Side-chain replacements in a minibinder against a DUF2147 protein

The target was a DUF2147 domain-containing protein from Bacteroidota.

Target sequence: MRTVLFTAALLLGLAVQAQSDKIVGRWTGDDMGEPITLVFDEEGFCTILSGTDVVGGPNMDVGGFPGYMAYEVSFGDPYNFIDLNVYLKEDGSFLGGMPGIFTLDGKEMHICLNFNGEVRPSAFVEDDSLWLTKE

Starting binder sequence: MNLFSKLNRPAILELFKYLKKEFKSGKGSGEPFSFFSSYSEEEFEEAMKNEDKAEIVFLIFLRAYFSYLIRRIFRRRA

The two are predicted to dock like this:
Amino acid sequence: MRTVLFTAALLLGLAVQAQSDKIVGRWTGDDMGEPITLVFDEEGFCTILSGTDVVGGPNMDVGGFPGYMAYEVSFGDPYNFIDLNVYLKEDGSFLGGMPGIFTLDGKEMHICLNFNGEVRPSAFVEDDSLWLTKE
Amino acid sequence: MNLFSKLNRPAILELFKYLKKEFKSGKGSGEPFSFFSSYSEEEFEEAMKNEDKAEIVFLIFLRAYFSYLIRRIFRRRA
Repeated sequence: MRTVLFTAALLLGLAVQAQSDKIVGRWTGDDMGEPITLVFDEEGFCTILSGTDVVGGPNMDVGGFPGYMAYEVSFGDPYNFIDLNVYLKEDGSFLGGMPGIFTLDGKEMHICLNFNGEVRPSAFVEDDSLWLTKE
Repeated sequence: MNLFSKLNRPAILELFKYLKKEFKSGKGSGEPFSFFSSYSEEEFEEAMKNEDKAEIVFLIFLRAYFSYLIRRIFRRRA
């Protein structure tokens, strides 16, 4: 019984990591005429870059305090789910997040985020969506 | 809590004043708009002086600041 549970846990862990590897990398697109890049690293952090602006990553400044932006993905049908969540490093306090949906097609990602709340989008809305290409 | 002792209160108050101007009363919904419409400069400054209130009020303020950063980088101005 313990051997079966251990094996199942290993297989689930490997499957989750293999799916997350599809996301790891730099994804660049256009947001209302400006280049924007989302970087998902192997450690589970997301960084957002646009011009000289940087938000997120493993070491972000939030009002003079260290924080970080983590990403979590769940692959599904018809859409994959992504959560971008920001926390304070000192005590792990949750500061906010962007729940979203996305699809992948090779090196192309279509992603829709809720920039204003906690409710996951149920469909792609053009003004809240980005078309990104993996570099 | 060590978070309260780390506050740069003059800088935080200036940031609050700036963000309150950016978040116009009644123009949107959600936590950032309700926070900045509910707190005057004087109320925020007074809450930040109160040891029992400062941590919670500051956490709500940081959540609103994060919303501003997101709207700025994704070009969805408040």

All structures and outcomes below were computed with a structural model, and although plausible, they have not been verified by measurement.

The first step, Ile70Trp in the binder's fourth helix, scored below the starting design. Isoleucine had rested against the target's Met98 and Phe115. With tryptophan the model could not place the binder reliably, so the large ring's contacts remained uncertain.

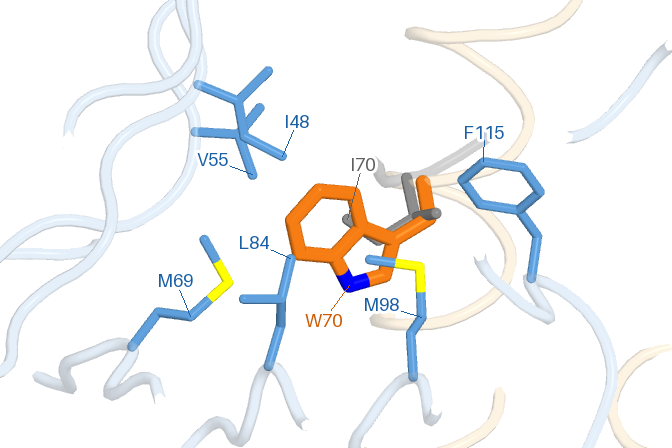
Ile70Trp near the target's Met98 and Phe115, with the old side chain in gray, the new one in orange and target residues in blue. Only one of the repeated predictions is pictured each time, with dashes for its possible hydrogen bonds; a bond that most other predictions lack is treated as absent in the text.

Phe58Leu, in the same helix, scored far above the starting design and became the running best. Both side chains packed against the target's Phe65. The binder's Leu62 now reached that ring too, Leu7 withdrew, and an unfavorable approach between the binder's Glu55 and the target's Asp91 disappeared. The smaller leucine may have let the helix settle more comfortably.

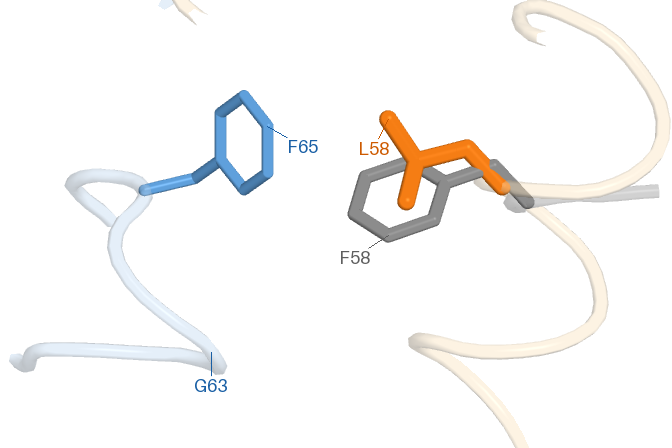
Phe58Leu beside the target's Gly63 and Phe65.

Leu3Ile, in the amino-terminal loop, scored below the running best. Isoleucine kept leucine's contacts with the target's Phe65 and Leu88 and added Glu90, while the binder's distant Arg76 lost a hydrogen bond to the target's Asp127 backbone. Branching closer to the main chain may have fitted less well.

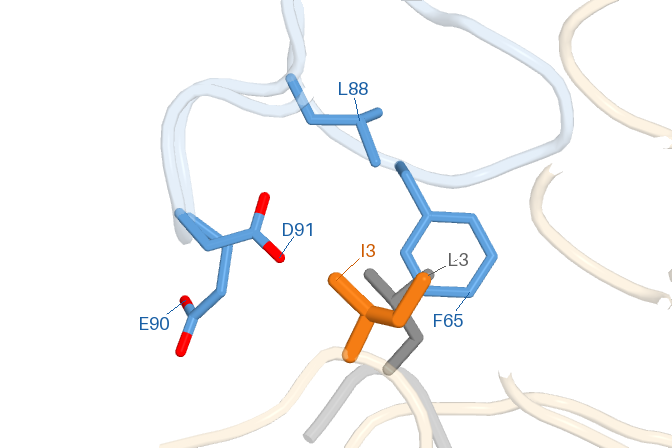
Leu3Ile with the target's Phe65, Leu88 and Glu90.

Leu59Lys/Ile73Pro, both in the fourth helix, scored far below the running best. Lysine turned a marginal position into a salt bridge with the target's Asp91. Proline gained a backbone hydrogen bond to the target's Ser50 but kept only Ile48 and Val55 from isoleucine's broad packing surface. Lost packing and a distorted helix were plausible costs, though neither replacement was tested alone.

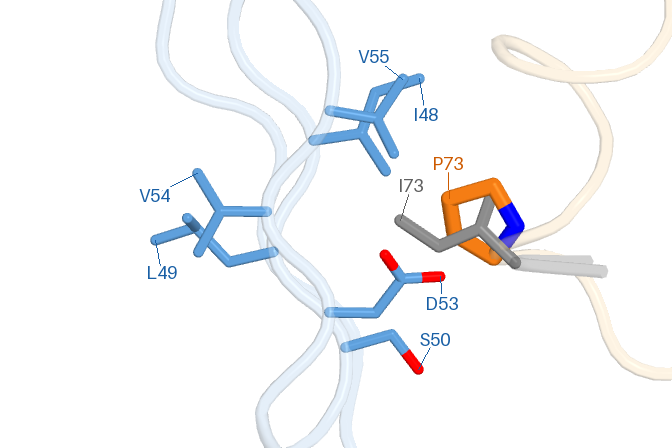
Ile73Pro against the target's Ile48, Ser50 and Val55.

With Leu58Val/Leu59Phe, the design scored below the running best. Valine still touched the target's Phe65, and phenylalanine pressed on the target's Leu88, Ser93 and Leu95, which leucine had only grazed. The added contact brought no net benefit, perhaps because valine favors helices less than leucine does.

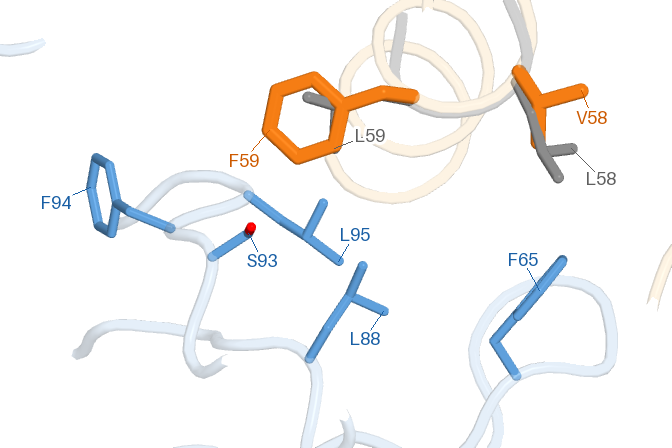
Leu58Val/Leu59Phe near the target's Phe65, Leu88 and Leu95.

Leu58Pro/Phe66Ile, again in the fourth helix, scored far below the running best. Proline let go of the target's Phe65, and the binder's Leu3 and Lys6 lost contacts as well. Isoleucine retained the target's Val86 but exchanged Gly96 and Gly97 for Val62 and Leu95. Proline, which cannot donate a helical hydrogen bond, was the likelier cause.

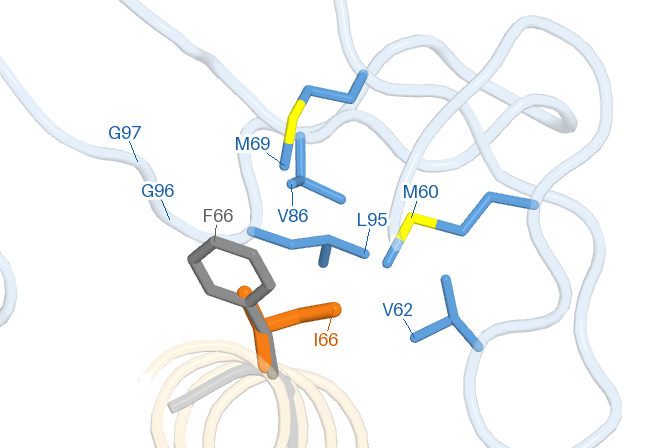
Phe66Ile among the target's Val62, Val86 and Leu95.

Phe66Val/Ala78Arg scored above the running best, and both replacements were carried forward. Valine packed on the target's Val86 and Leu95, leaving the glycines that phenylalanine had covered. Neither residue at the tail's tip, position 78, made a lasting contact, but the binder's Phe74 gained the target's Leu130, and Arg75 formed a backbone hydrogen bond with the target's Asp31. Less bulk or more positive charge could have helped on this acidic target.

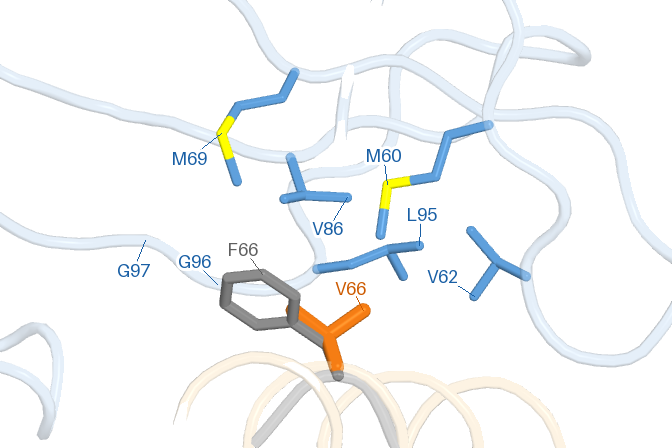
Phe66Val beside the target's Val86, Leu95 and Gly96.

The next step, Leu59Ala/Phe74Tyr, scored below the running best. Alanine gave up only faint contacts. Phe74, just past the fourth helix, had filled a pocket formed by the target's Ile36, Ile48, Met98, Leu113, Phe115 and Leu130, whereas tyrosine reached only Phe115. Its hydroxyl was probably unwelcome in such nonpolar surroundings.

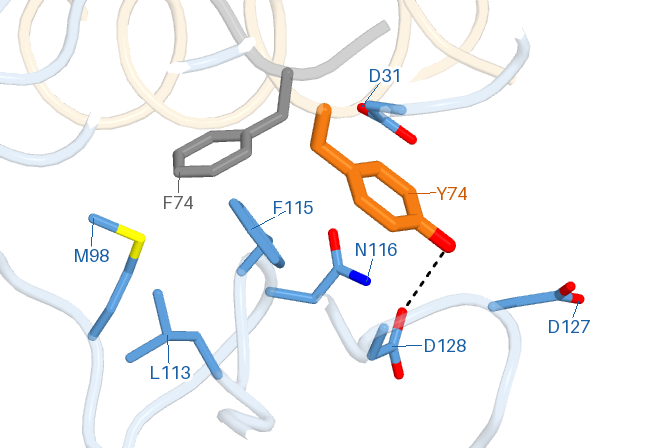
Phe74Tyr near the target's Met98, Leu113 and Phe115.

Leu15Trp/Arg76Asn also scored below the running best. Tryptophan, in the first helix, made firmer contact with the target's Gly63. In the tail, arginine had formed a salt bridge with the target's Asp31 and hydrogen bonds to the backbone of its Glu126, Asp127 and Ser129. Short, neutral asparagine merely brushed the target's Met32, and losing that network probably outweighed any gain.

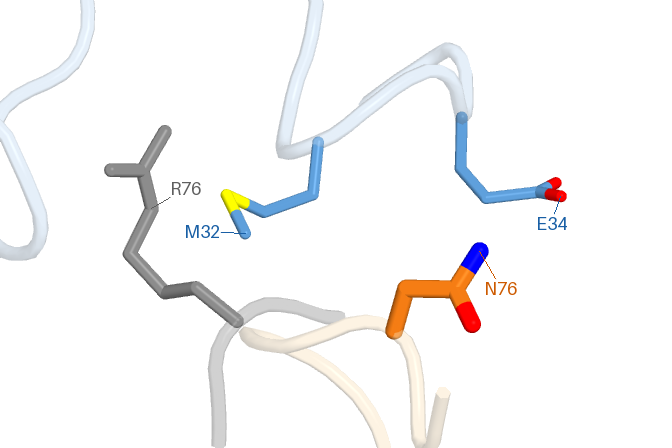
Arg76Asn near the target's Met32 and Glu34, with the old binder laid onto the new pose.

Arg71Gln, in the fourth helix, scored level with the running best and was not kept. Glutamine made a hydrogen bond to the target's Asn116, which arginine had hardly reached, but the binder's Arg75 and Arg76 lost backbone hydrogen bonds to the target's Asp31. These changes may have canceled out.

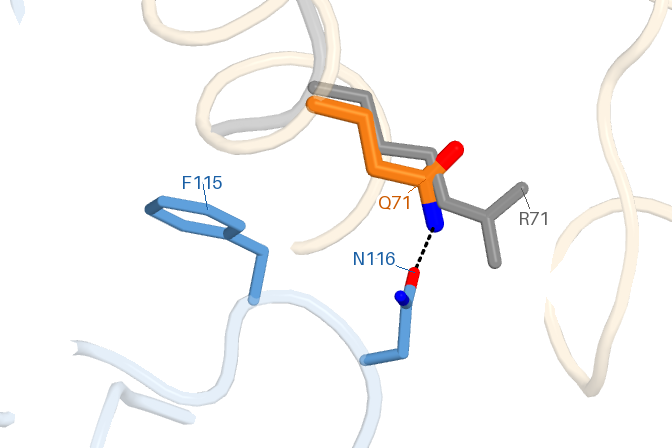
Arg71Gln beside the target's Phe115 and Asn116.

Leu7Phe/Phe74Trp scored far below the running best. Phe7, in the amino-terminal loop, increased contact with the target's Phe65. Tryptophan kept the target's Leu113, Phe115 and Leu130 and added Leu38, but lost Ile36, Ile48 and Met98. Together with the tyrosine result, this suggested a pocket closely matched to phenylalanine.

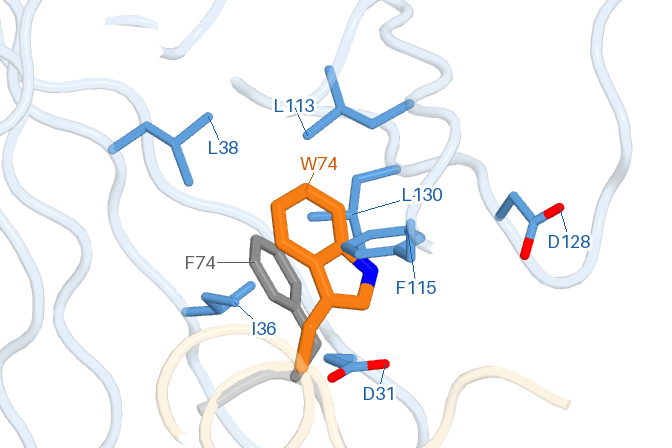
Phe74Trp among the target's Leu38, Leu113, Phe115 and Leu130.

Met1His/Arg63Ile likewise scored far below the running best. Histidine dropped the amino terminus's faint contacts. In the fourth helix, isoleucine packed on the target's Val86, Leu95 and Gly96 but lacked arginine's hydrogen bond to the target's Phe94 backbone. The whole binder shifted, and its Lys6 lost the salt bridge to the target's Glu90. A branched, nonpolar side chain may have suited this spot poorly.

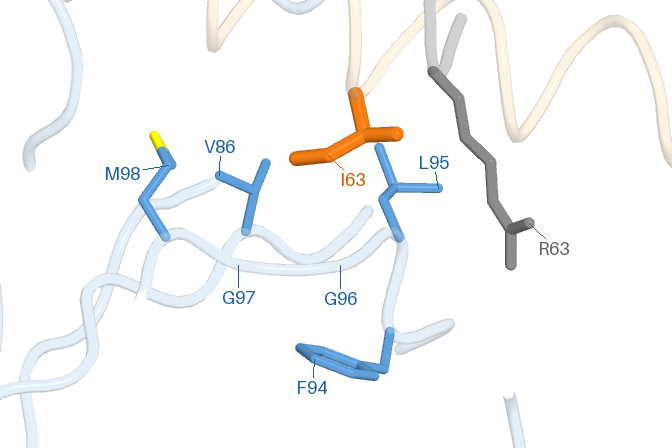
Arg63Ile near the target's Val86, Phe94 and Leu95.

Gly28Leu/Arg77Lys scored above the running best and replaced it. Loop position 28 had no persistent target contact before or after. In the tail, lysine reproduced arginine's packing on the target's Phe115 and its salt bridge with Asp128. The contacts did not explain the improvement.

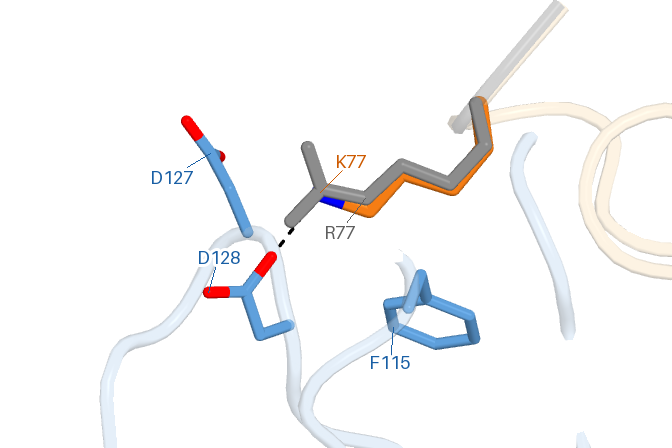
Arg77Lys beside the target's Phe115 and Asp128.

Combined as Leu3Ile/Ile70Trp, two earlier replacements scored below the running best. Ile3 again added the target's Glu90. Tryptophan now found a position, extending isoleucine's contacts with the target's Gly97 and Met98 to Val86 and Gly96, while the binder's Arg76 lost hydrogen bonds. The larger ring may have disturbed the tail, though Leu3Ile had been unfavorable alone.

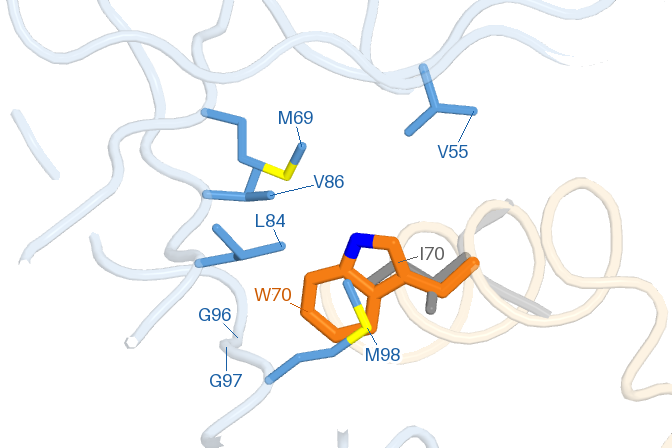
Ile70Trp over the target's Val86, Gly96, Gly97 and Met98.

Leu7Lys/Leu62His scored far below the running best. Lysine gave up a weak contact with the target's Phe65. Leu62, in the fourth helix, had packed on the target's Val62 and Phe65, whereas histidine only skimmed its Phe65 and Leu95. A polar ring was probably a poor match for this greasy patch.

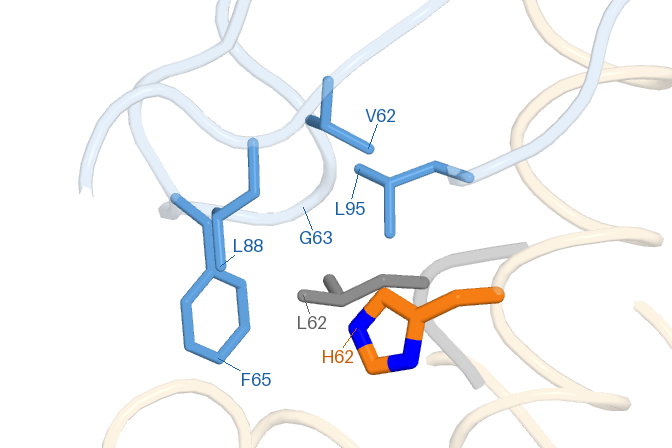
Leu62His near the target's Val62, Phe65 and Leu95.

Arg63Lys scored about even with the running best and was set aside. Lysine preserved the packing on the target's Leu95 without the hydrogen bond to its Phe94. That bond therefore seemed dispensable, provided a long, positively charged side chain remained.

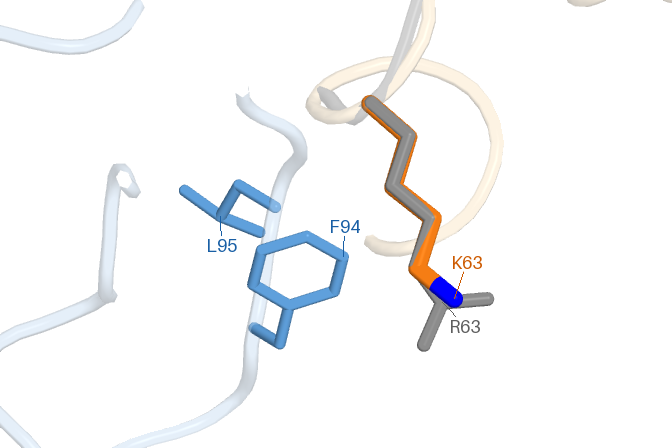
Arg63Lys beside the target's Phe94 and Leu95.

For Leu15Val/Leu62Phe, the design scored far below the running best. Valine lost a slight contact with the target's Gly63, as the binder's Ile12 also left that residue. Phenylalanine kept leucine's partners, the target's Val62 and Phe65, so the contacts hardly accounted for so large a drop. Like histidine, it may have had the wrong shape.

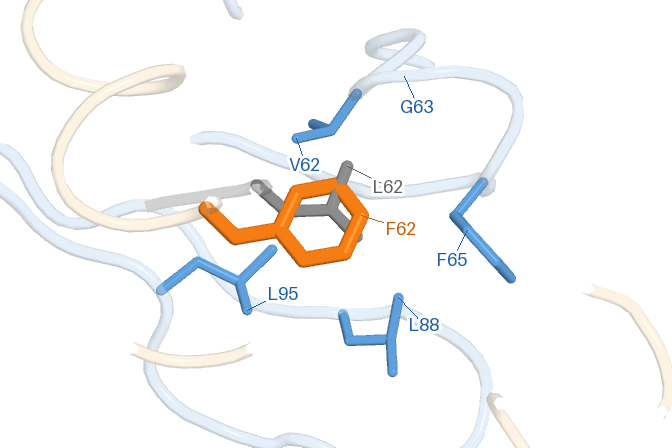
Leu62Phe against the target's Val62 and Phe65.

Lys6Leu/Arg75Lys scored on a par with the running best and was not retained. In the amino-terminal loop, leucine traded a salt bridge with the target's Glu90 for packing on its Phe65. In the tail, lysine kept arginine's contacts with the target's Asp31, Met32 and Glu34 and added a salt bridge to Glu34, possibly offsetting the lost one.

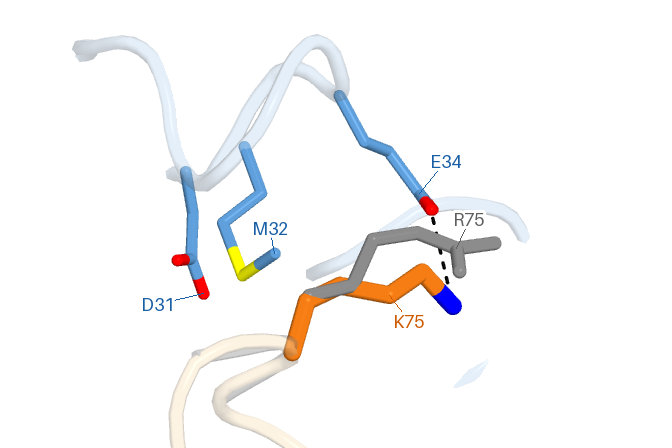
Arg75Lys with the target's Asp31, Met32 and Glu34.

Leu3Ile/Val66Phe scored below the running best. Ile3 once more added the target's Glu90, and phenylalanine returned to the target's Gly96 and Gly97, keeping Val86 but leaving Leu95. Since Leu3Ile had lost on its own, the step did not establish that valine was superior at position 66.

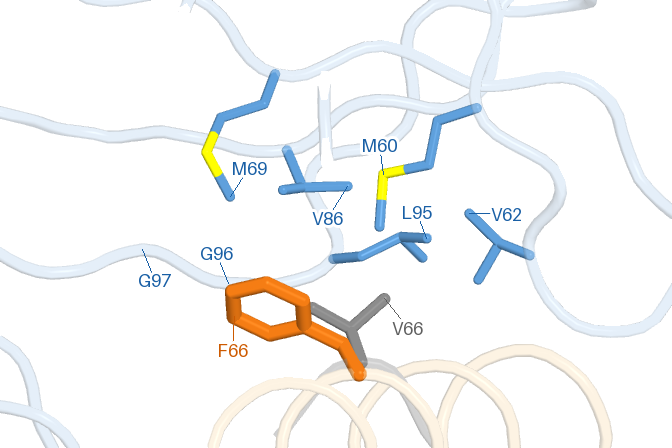
Val66Phe near the target's Val86, Leu95, Gly96 and Gly97.

The best design overall carried Gly28Leu/Phe58Leu/Phe66Val/Arg77Lys/Ala78Arg and scored far above the start. Its interface was predicted with confidence, and in this model its Arg78 formed a salt bridge with the target's Asp53.

Final binder sequence: MNLFSKLNRPAILELFKYLKKEFKSGKLSGEPFSFFSSYSEEEFEEAMKNEDKAEIVLLIFLRAYVSYLIRRIFRRKR

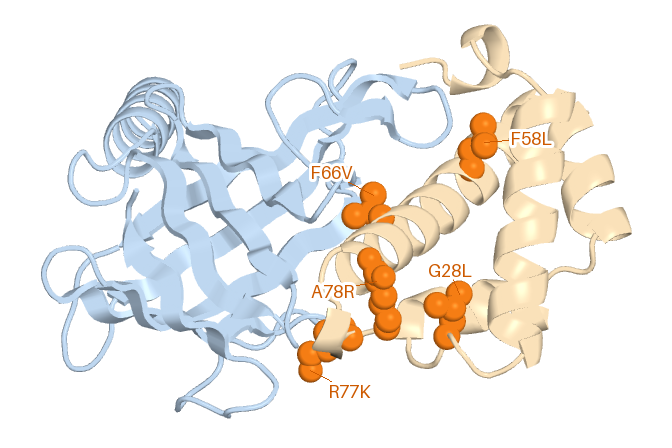
The final complex, with the target in pale blue, the binder in pale orange and side chains that differ from the start as orange spheres.

The predictions favored a binder with moderately sized nonpolar side chains along its fourth helix. Leu58, the only gain traced to a single replacement, joined Leu62 and Leu3 around the target's Phe65. The binder's Val66 lay on the target's Val86 and Leu95, Ile70 on its Met98, and Ile73 on its Ile48 and Val55, while Phe74 filled the adjoining hydrophobic pocket. A basic tail complemented the target's acidic residues, with Arg76 at its Asp31 and Lys77 at its Asp128. Either arginine or lysine appeared acceptable at binder positions 63 and 75.

The predictions disfavored isoleucine at binder position 3 and tryptophan at 70. On the less certain evidence of paired replacements, they also argued against proline in the fourth helix, rings at 62, isoleucine at 63, tyrosine or tryptophan at 74, and a short neutral residue at 76.